The antibody Fv covers a largely helical face of an ArsR family transcriptional regulator, where nonpolar side chains lie among charged ones beside a cysteine-containing loop. All structures and binding effects here are predicted by a model, and none is an experimental finding.

Target: MVQFVHPARDDISLEGVLGALSDPMRLRIVKALLAEGDCLSCSAAAPCPEMAKSTLSNHFRVLRDAGLIQTTKKGVENRNTVREADINARFPGLLKAILKHAGE

Starting design: VH: EVHLVESGGALVKPGGSLKLSCAASGFTSDGGRESWVRQTPDKRLEWVATISLFLDDAYYPDSVKGQFTISRDNAKNTLYLQMSSLKSEDTAMYYCSIRRGGTMDYWGQGTSVTVSS VL: DVLMTQTPLSLPVSLGDQASISCKSSQSLNEFDFFNRREWYLQKPGQSPKLLVYKTSQRASGVPDRFSGSGSGTDFTLKISRVEAEDLGTYYCFQSLEPSLAFGGGTKLEIK

The predicted pose of the binder on its target:
Amino acid sequence: MVQFVHPARDDISLEGVLGALSDPMRLRIVKALLAEGDCLSCSAAAPCPEMAKSTLSNHFRVLRDAGLIQTTKKGVENRNTVREADINARFPGLLKAILKHAGE
Amino acid sequence: EVHLVESGGALVKPGGSLKLSCAASGFTSDGGRESWVRQTPDKRLEWVATISLFLDDAYYPDSVKGQFTISRDNAKNTLYLQMSSLKSEDTAMYYCSIRRGGTMDYWGQGTSVTVSS
Amino acid sequence: DVLMTQTPLSLPVSLGDQASISCKSSQSLNEFDFFNRREWYLQKPGQSPKLLVYKTSQRASGVPDRFSGSGSGTDFTLKISRVEAEDLGTYYCFQSLEPSLAFGGGTKLEIK
Repeated sequence: MVQFVHPARDDISLEGVLGALSDPMRLRIVKALLAEGDCLSCSAAAPCPEMAKSTLSNHFRVLRDAGLIQTTKKGVENRNTVREADINARFPGLLKAILKHAGE
Repeated sequence: EVHLVESGGALVKPGGSLKLSCAASGFTSDGGRESWVRQTPDKRLEWVATISLFLDDAYYPDSVKGQFTISRDNAKNTLYLQMSSLKSEDTAMYYCSIRRGGTMDYWGQGTSVTVSS
Repeated sequence: DVLMTQTPLSLPVSLGDQASISCKSSQSLNEFDFFNRREWYLQKPGQSPKLLVYKTSQRASGVPDRFSGSGSGTDFTLKISRVEAEDLGTYYCFQSLEPSLAFGGGTKLEIK
């Protein structure tokens, strides 16, 4: 069983979150994950049409390392969910404020 | 277990207004989207409105934009569809649905709206 | 808006037959659709639609393995390898292209 490493809530930094969200694609990934509820995978079965799989996998790694998403392996696919409770506990209102302006 | 119950469907005259309700139970709001989908008499399914729970944004197809308004009362755990300027084309069974895990696993039983003179 | 063209509209079969239903979208997935959201739903008379297949080819919980989905680009297909009486009803393909949701016109699977 492969486990992904995620920062603890108290280790999530403001700089890490802002840095991870300073990319238009990562903003759209987080926004899309929230629209789908508790998990979704952009796996080999559903590759993004305009992006190489290695580039997309790196976007998920950056988000995971910043503490924005939780990745869990289920069978052959990864399930990703936004760590909304942790981000809101650390930085109340921040994620919603950022995402309201994503794509403007 | 998520359970959805639609209500408020009625027979109305053209030009009338109607407000549909979808009462949800077994549901905790922590993301996702809630939608209204209608089924016309010829059995076609048509999306008519979606609300994003996290962003509090609403989306509509062009066919009903400006005519329908989706809203939610989080205290009552109830989704609404306000319909105005109703036309015969709006005659349908109206379902509410919730997308969780990327799919529409949860549908209500529907409430019937008939627009007829 | 996304247009979904589903064929055939009516599919009469004998029990035990293989059945195939096709769906064509006016748009393929793009950079705004990070996730594979090609789905199939079955609606039996008097019931609301129920999910059969998601992510093009993944069967929902409790769906028999005689159902299989496939597809790429704008085209996707549902196959039933051996039709049983419980499979009768109307099938709908579905695609999400954020924020739009689109259903196919439906296919009534019925006994000859």

Numbering runs sequentially along each chain. Antibody residues are marked heavy or light, and unmarked residues belong to the target.

Round 1 makes three replacements in the starting design: heavy G32N, heavy R99L and light E31D. The glycine shares a backbone hydrogen bond with L34, the arginine forms a salt bridge with E36, and the glutamate grazes M25 and E50. The ranking hardly moves, so the start remains the working design. The variant's placement is too uncertain to interpret.

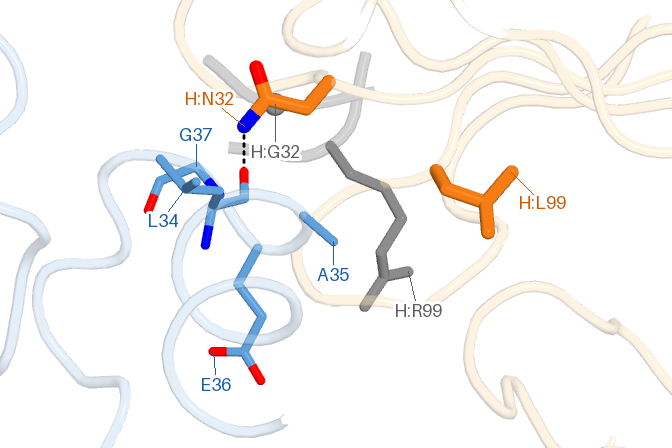
Heavy G32N and R99L near target L34 and E36, with old side chains gray, new ones orange and target residues blue. Each close-up shows one of several predicted models, with close polar atoms joined by dashes; the discussion ignores those that don't recur across predictions.

Round 2 pairs light N30L, at a position without lasting contact, with light F34W, whose original ring lies against M25, R28, I29 and C48. Predicted binding is about the same. The leucine finds no partner and the tryptophan meets I29 and C39, apparently trading one nonpolar contact surface for another.

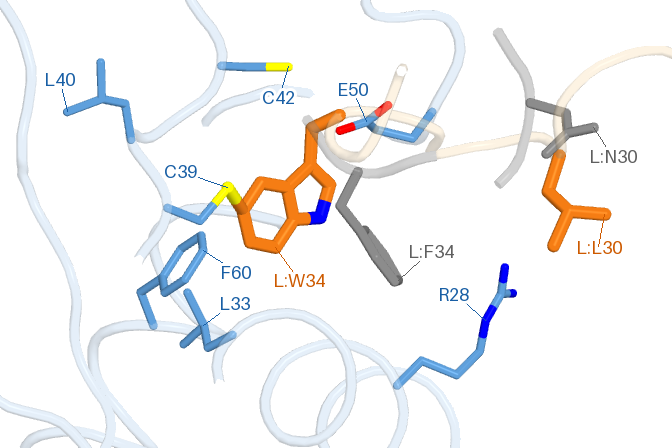
Light F34W and N30L, with target R28, C39 and E50.

Round 3 tries heavy G32P, heavy R99Y and light F35V. The first two positions hold L34 and E36, while the phenylalanine covers A32, L33, S41 and C42. The variant ranks lower and has no reliable pose. Proline lacks a backbone NH, tyrosine lacks the charge and valine has less reach, so any could contribute.

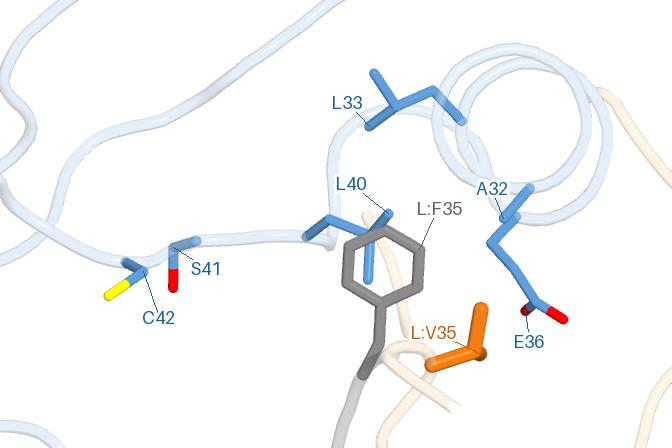
Light F35V beside target A32, L33, S41 and C42.

Round 4 alters the same links to L34 and E36 through heavy G32D and R99Y. This is a poorer predicted binder. Its contacts are uncertain, but adding an acid and removing a base near E36 may be electrostatically unfavorable.

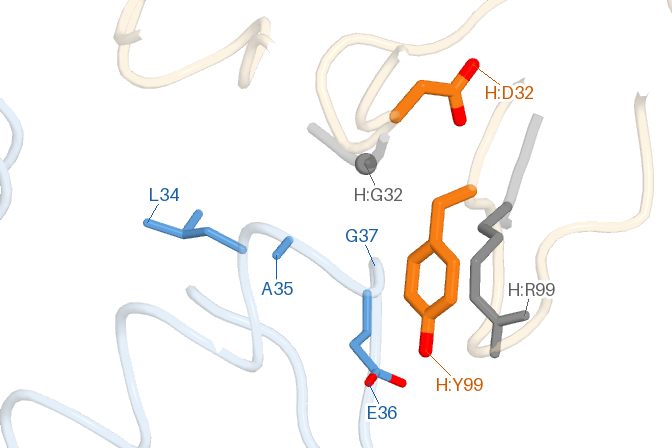
Heavy G32D and R99Y along target L34 to G37.

Round 5 combines heavy G101E, light N30S and light F34M. The glycine bonds to the E36 backbone, the asparagine is unengaged, and the phenylalanine occupies the I29 patch. The result is level with the working design. Glutamate only brushes E36 and D38, serine reaches E50, and methionine meets I29 and L56, so gains may offset losses.

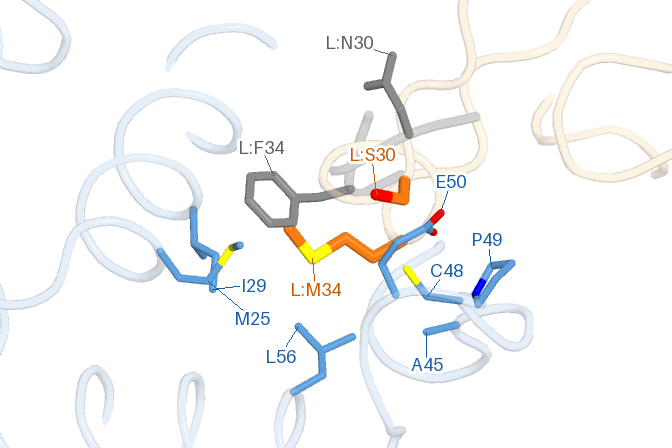
Light F34M and N30S, with target I29, E50 and L56.

Round 6 introduces heavy G31S, heavy T103E and light D33V. Only the glycine touches the target beforehand, lightly, at L34 and G37. The variant ranks higher and becomes the working design. In a shifted pose, serine rests on L34 and hydrogen-bonds to E84, valine skims P47 and C48, and glutamate stays free. The serine's bond is a plausible cause, though it is not tested alone.

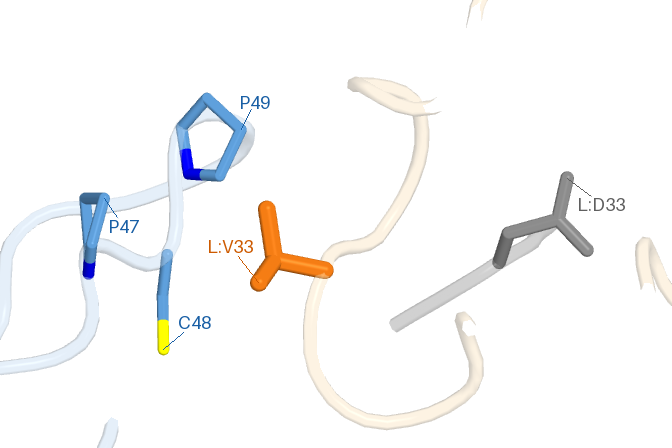
Light D33V near target P47 and C48, with the old binder overlaid on the new pose.

Round 7 makes heavy G32Y, at the backbone link to L34, and light N30T, which starts without a steady partner. The pair ranks lower, and no dependable pose emerges. This turn of the first heavy loop may need glycine's small size or flexibility.

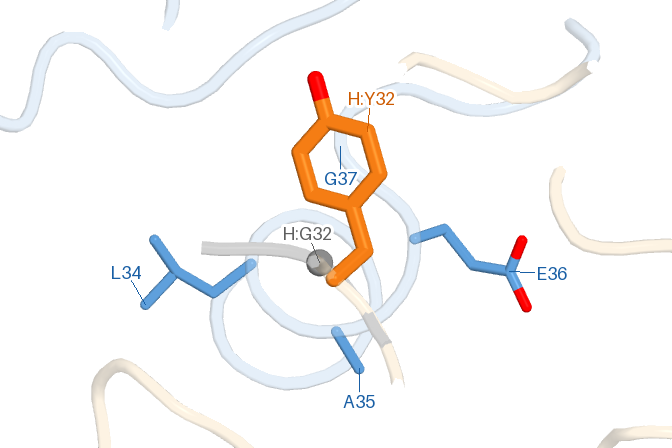
Heavy G32Y beside target L34 and A35.

Round 8 joins heavy G32S, at that same link, to heavy L55N. The leucine lies against L99 and K100, and its backbone bonds to K100. Predicted binding is far poorer. The geometry is unresolved, but a polar amide probably substitutes badly for leucine against the hydrocarbon parts of these side chains.

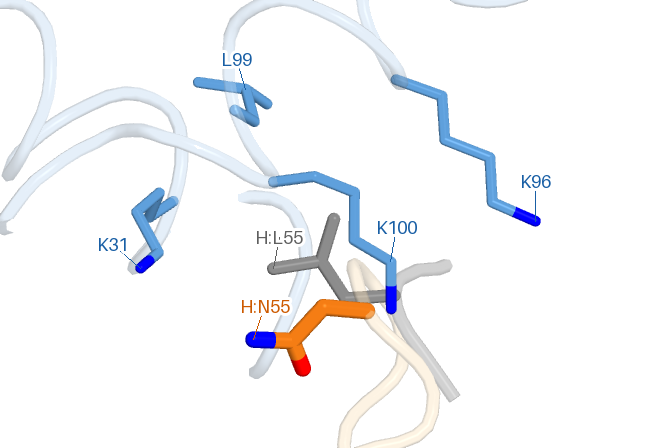
Heavy L55N near target L99 and K100, with the variant overlaid on the earlier pose.

Round 9 adds hydroxyls to three rings: heavy F54Y, light F32Y and light F34Y. The first contacts L34, L95 and K96, the second M25 and R28, and the third I29, L40 and L56. The rank is essentially unchanged. Heavy Y54 keeps its neighbors and adds hydrogen bonds to N88 and K96, but light Y32 disengages and light Y34 retains only I29, perhaps cancelling the gain.

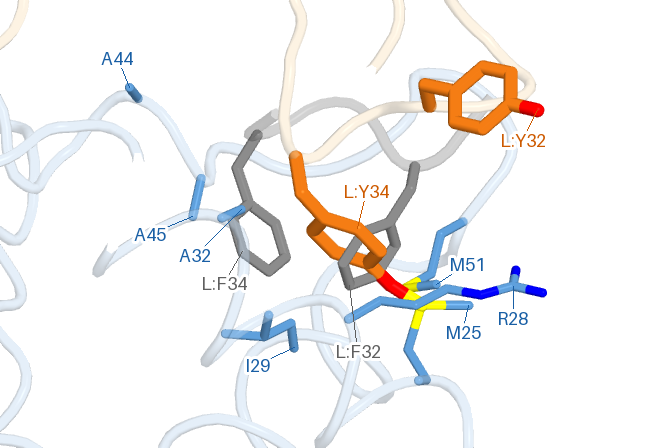
Light F34Y and F32Y near target M25, R28 and I29, with the old binder overlaid on the new pose.

Round 10 takes heavy L55N, light F32Y and light F34L, changing residues that sit against L99, M25 and I29, respectively. The variant ranks far lower and cannot be placed with confidence. Heavy L55N is shared with the steep drop in round 8, which makes it the main suspect.

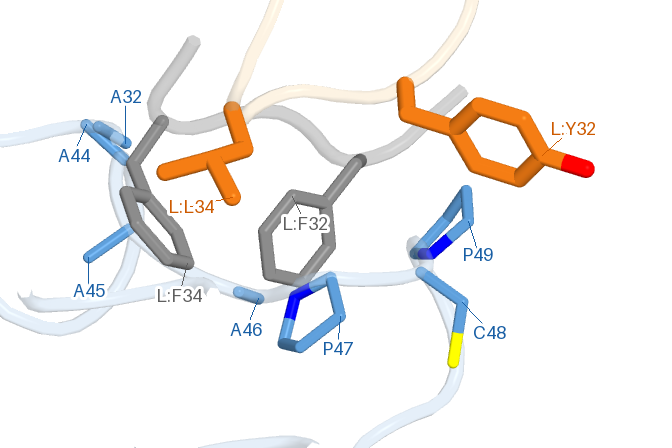
Light F34L and F32Y, with target A32, A45 and C48.

Round 11 enlarges three small residues through heavy S31W, G101H and G102R. The serine bonds to E84, the first glycine bonds to E36, and the second grazes C39. A poorer predicted binder results, with no trustworthy pose. Crowding or loss of the serine hydroxyl could be responsible.

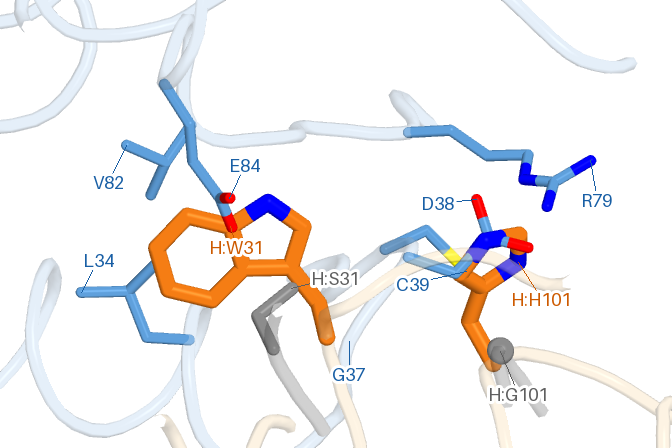
Heavy S31W and G101H near target L34, D38 and E84, with the variant overlaid on the earlier pose.

Round 12 revisits those glycines with heavy G101S and G102R, adding light F32P where a ring covers M25 and R28. It ranks about the same. Serine and arginine make only glancing contacts from E36 to C39, and proline meets E50. Light V33 moves onto M25 and I29, possibly standing in for the ring.

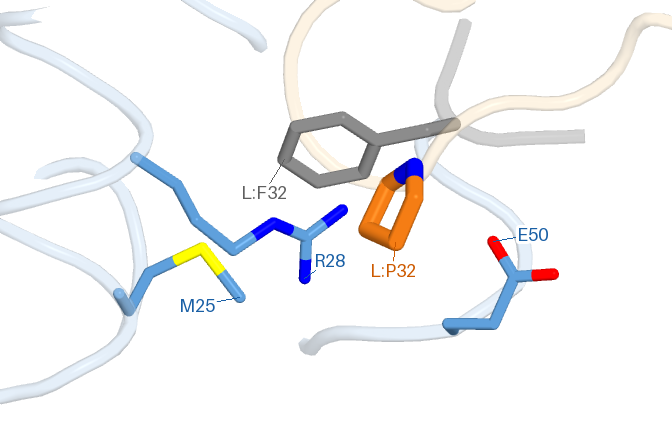
Light F32P with target M25, R28 and E50.

Round 13 tests light V33S and R37N. The valine skims P47 and C48, and the arginine skims E36. Predicted binding holds steady. Both new residues remain marginal, while a backbone bond from heavy G102 to D38 may compensate for those lost at A35 and E36.

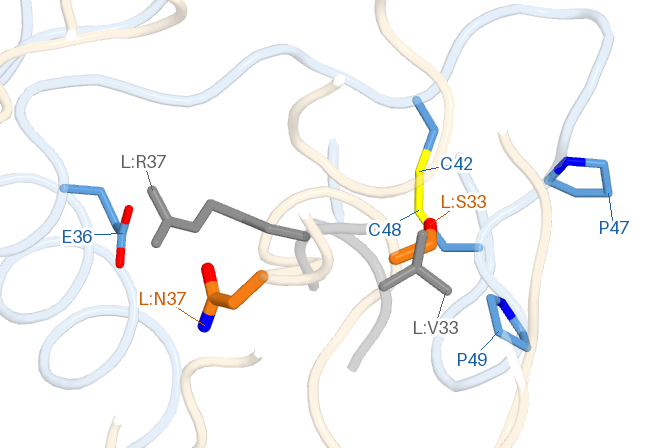
Light V33S and R37N, with target E36, C42 and C48.

Round 14 brings heavy G102S, where glycine just reaches C39, and light P99L, where proline has no stable contact. The variant ranks far higher, and both replacements enter the working design. The pose shifts: serine bonds to D38 through backbone and side chain and leans on L40, while leucine covers A35. Heavy E103, carried from round 6, now forms a salt bridge with K74. A small hydrogen-bond donor seems well suited to this acidic loop, although the leucine may share the credit.

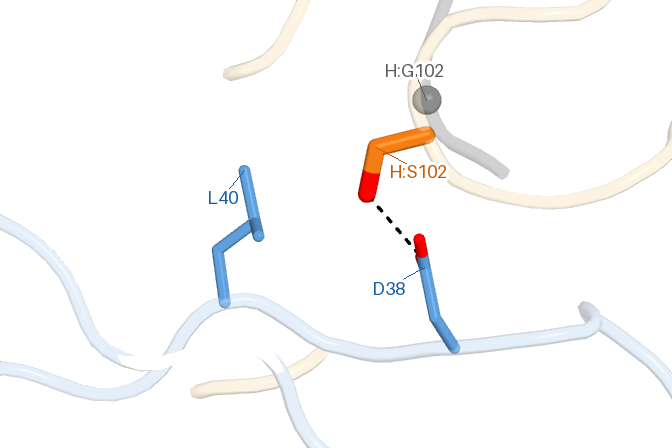
Heavy G102S beside target D38 and L40.

Round 15 makes heavy D57S, light F32W and light F34M. The aspartate pairs with K100, and light F32 covers M25 and R28. Light F34 now nestles among C39, S41, C42, C48, L56 and F60. This combination ranks lower. Tryptophan adds I29, but serine loses the salt bridge and methionine gives up C42 and C48, losses that probably outweigh the addition.

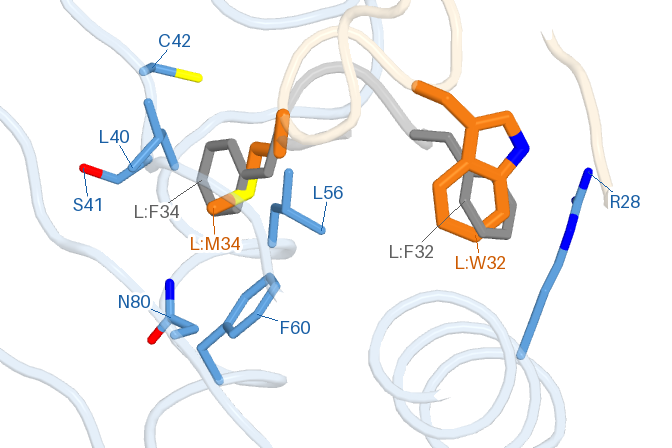
Light F34M and F32W, with target R28, C42, L56 and F60.

Round 16 applies heavy D57E, light V33H and light S96Y. The old residues respectively pair with K100, brush L56 and hydrogen-bond to E36. The outcome is a poorer predicted binder. Glutamate scarcely reaches K100, histidine has no steady partner, and tyrosine lies against E36 without the bond. These polar contacts appear to depend on side-chain length as well as chemistry.

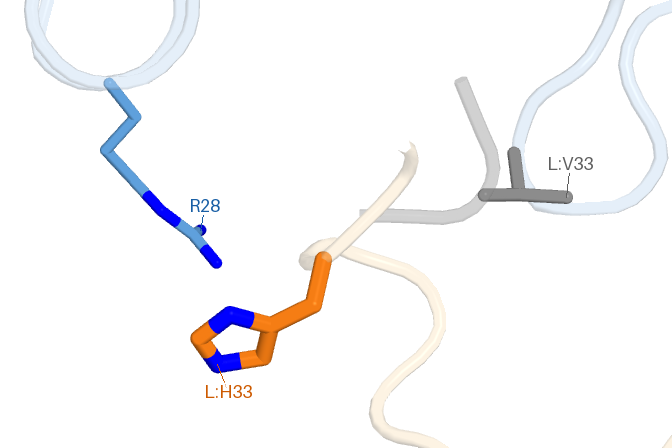
Light V33H and target R28, with the old binder overlaid on the new pose.

Round 17 combines heavy D57E at the K100 salt bridge with light F32I and F34W, whose original rings lie by M25 and among the cysteines. It ranks below the working design. The bridge disappears, isoleucine disengages, and tryptophan contacts I29, C39, L56 and F60 but lacks the earlier backbone bond to L40. Any of these losses could matter.

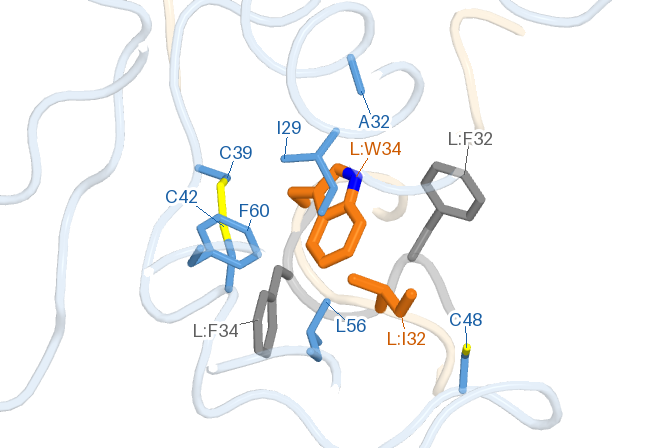
Light F34W and F32I near target I29, C39 and F60, with the old binder overlaid on the new pose.

Round 18 tries heavy S52T, heavy R100L and light F34L. The serine grazes A35, the arginine grazes E36, and the phenylalanine fills the site between the cysteines, L56 and F60. This is a better predicted binder, and all three replacements are kept. As the pose shifts, threonine settles against A35, heavy L100 stays peripheral, and light L34 moves to R28 and I29. Threonine's extra methyl may help, but the contacts do not fully explain the gain, since the K100 salt bridge and the heavy G101 bond to E36 are lost.

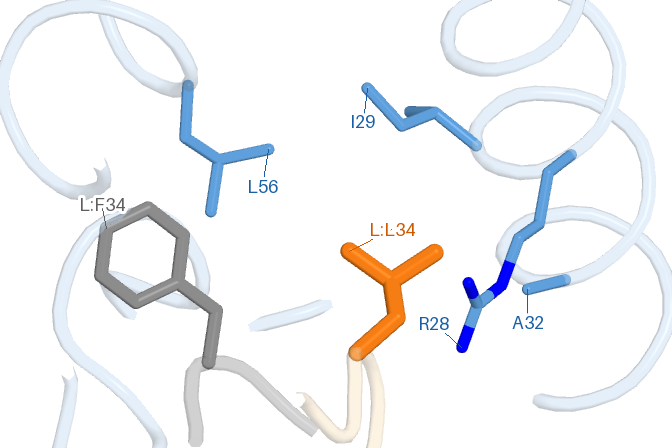
Light F34L near target R28 and I29, with the old binder overlaid on the new pose.

The best design overall carries heavy G31S, S52T, R100L, G102S and T103E with light D33V, F34L and P99L. It ranks far higher than the start, and its interface is predicted with confidence.

Final design: VH: EVHLVESGGALVKPGGSLKLSCAASGFTSDSGRESWVRQTPDKRLEWVATITLFLDDAYYPDSVKGQFTISRDNAKNTLYLQMSSLKSEDTAMYYCSIRLGSEMDYWGQGTSVTVSS VL: DVLMTQTPLSLPVSLGDQASISCKSSQSLNEFVLFNRREWYLQKPGQSPKLLVYKTSQRASGVPDRFSGSGSGTDFTLKISRVEAEDLGTYYCFQSLELSLAFGGGTKLEIK

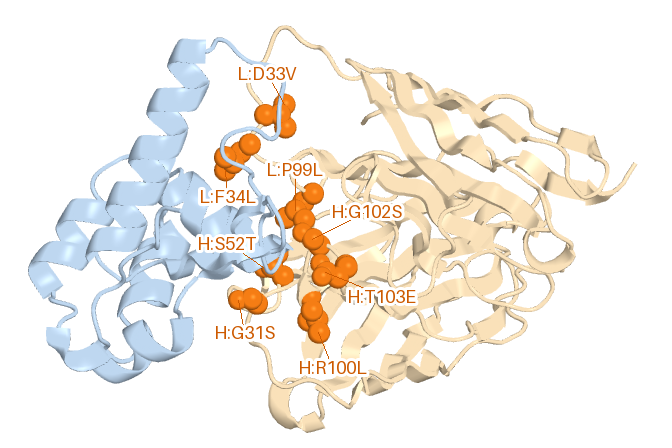
The final complex, with the target pale blue, the binder pale orange and side chains that differ from the start as orange spheres.

The predictions favor nonpolar cover for the target's helices: heavy F54 and L55 around L34, K96 and L99, heavy T52 on A35, and light F32, L34 and F35 across the stretch from M25 to L33. Light position 34 accepts several hydrophobic side chains, with no evident reward for bulk. Small residues suit the close approaches, with heavy S31 and G32 at L34 and heavy S102 at D38. Complementary charges complete the modelled interface: heavy R33 and light R37 face E36, heavy E103 faces K74 and R79, light K55 faces E77, and light E98 faces R28.

The predictions argue most strongly against asparagine at heavy 55, and every variant replacing heavy G32 has an uncertain pose. Variants replacing heavy D57 all rank lower, although its salt bridge is absent from the final design. Because the replacements always come in groups, each of these preferences remains an inference.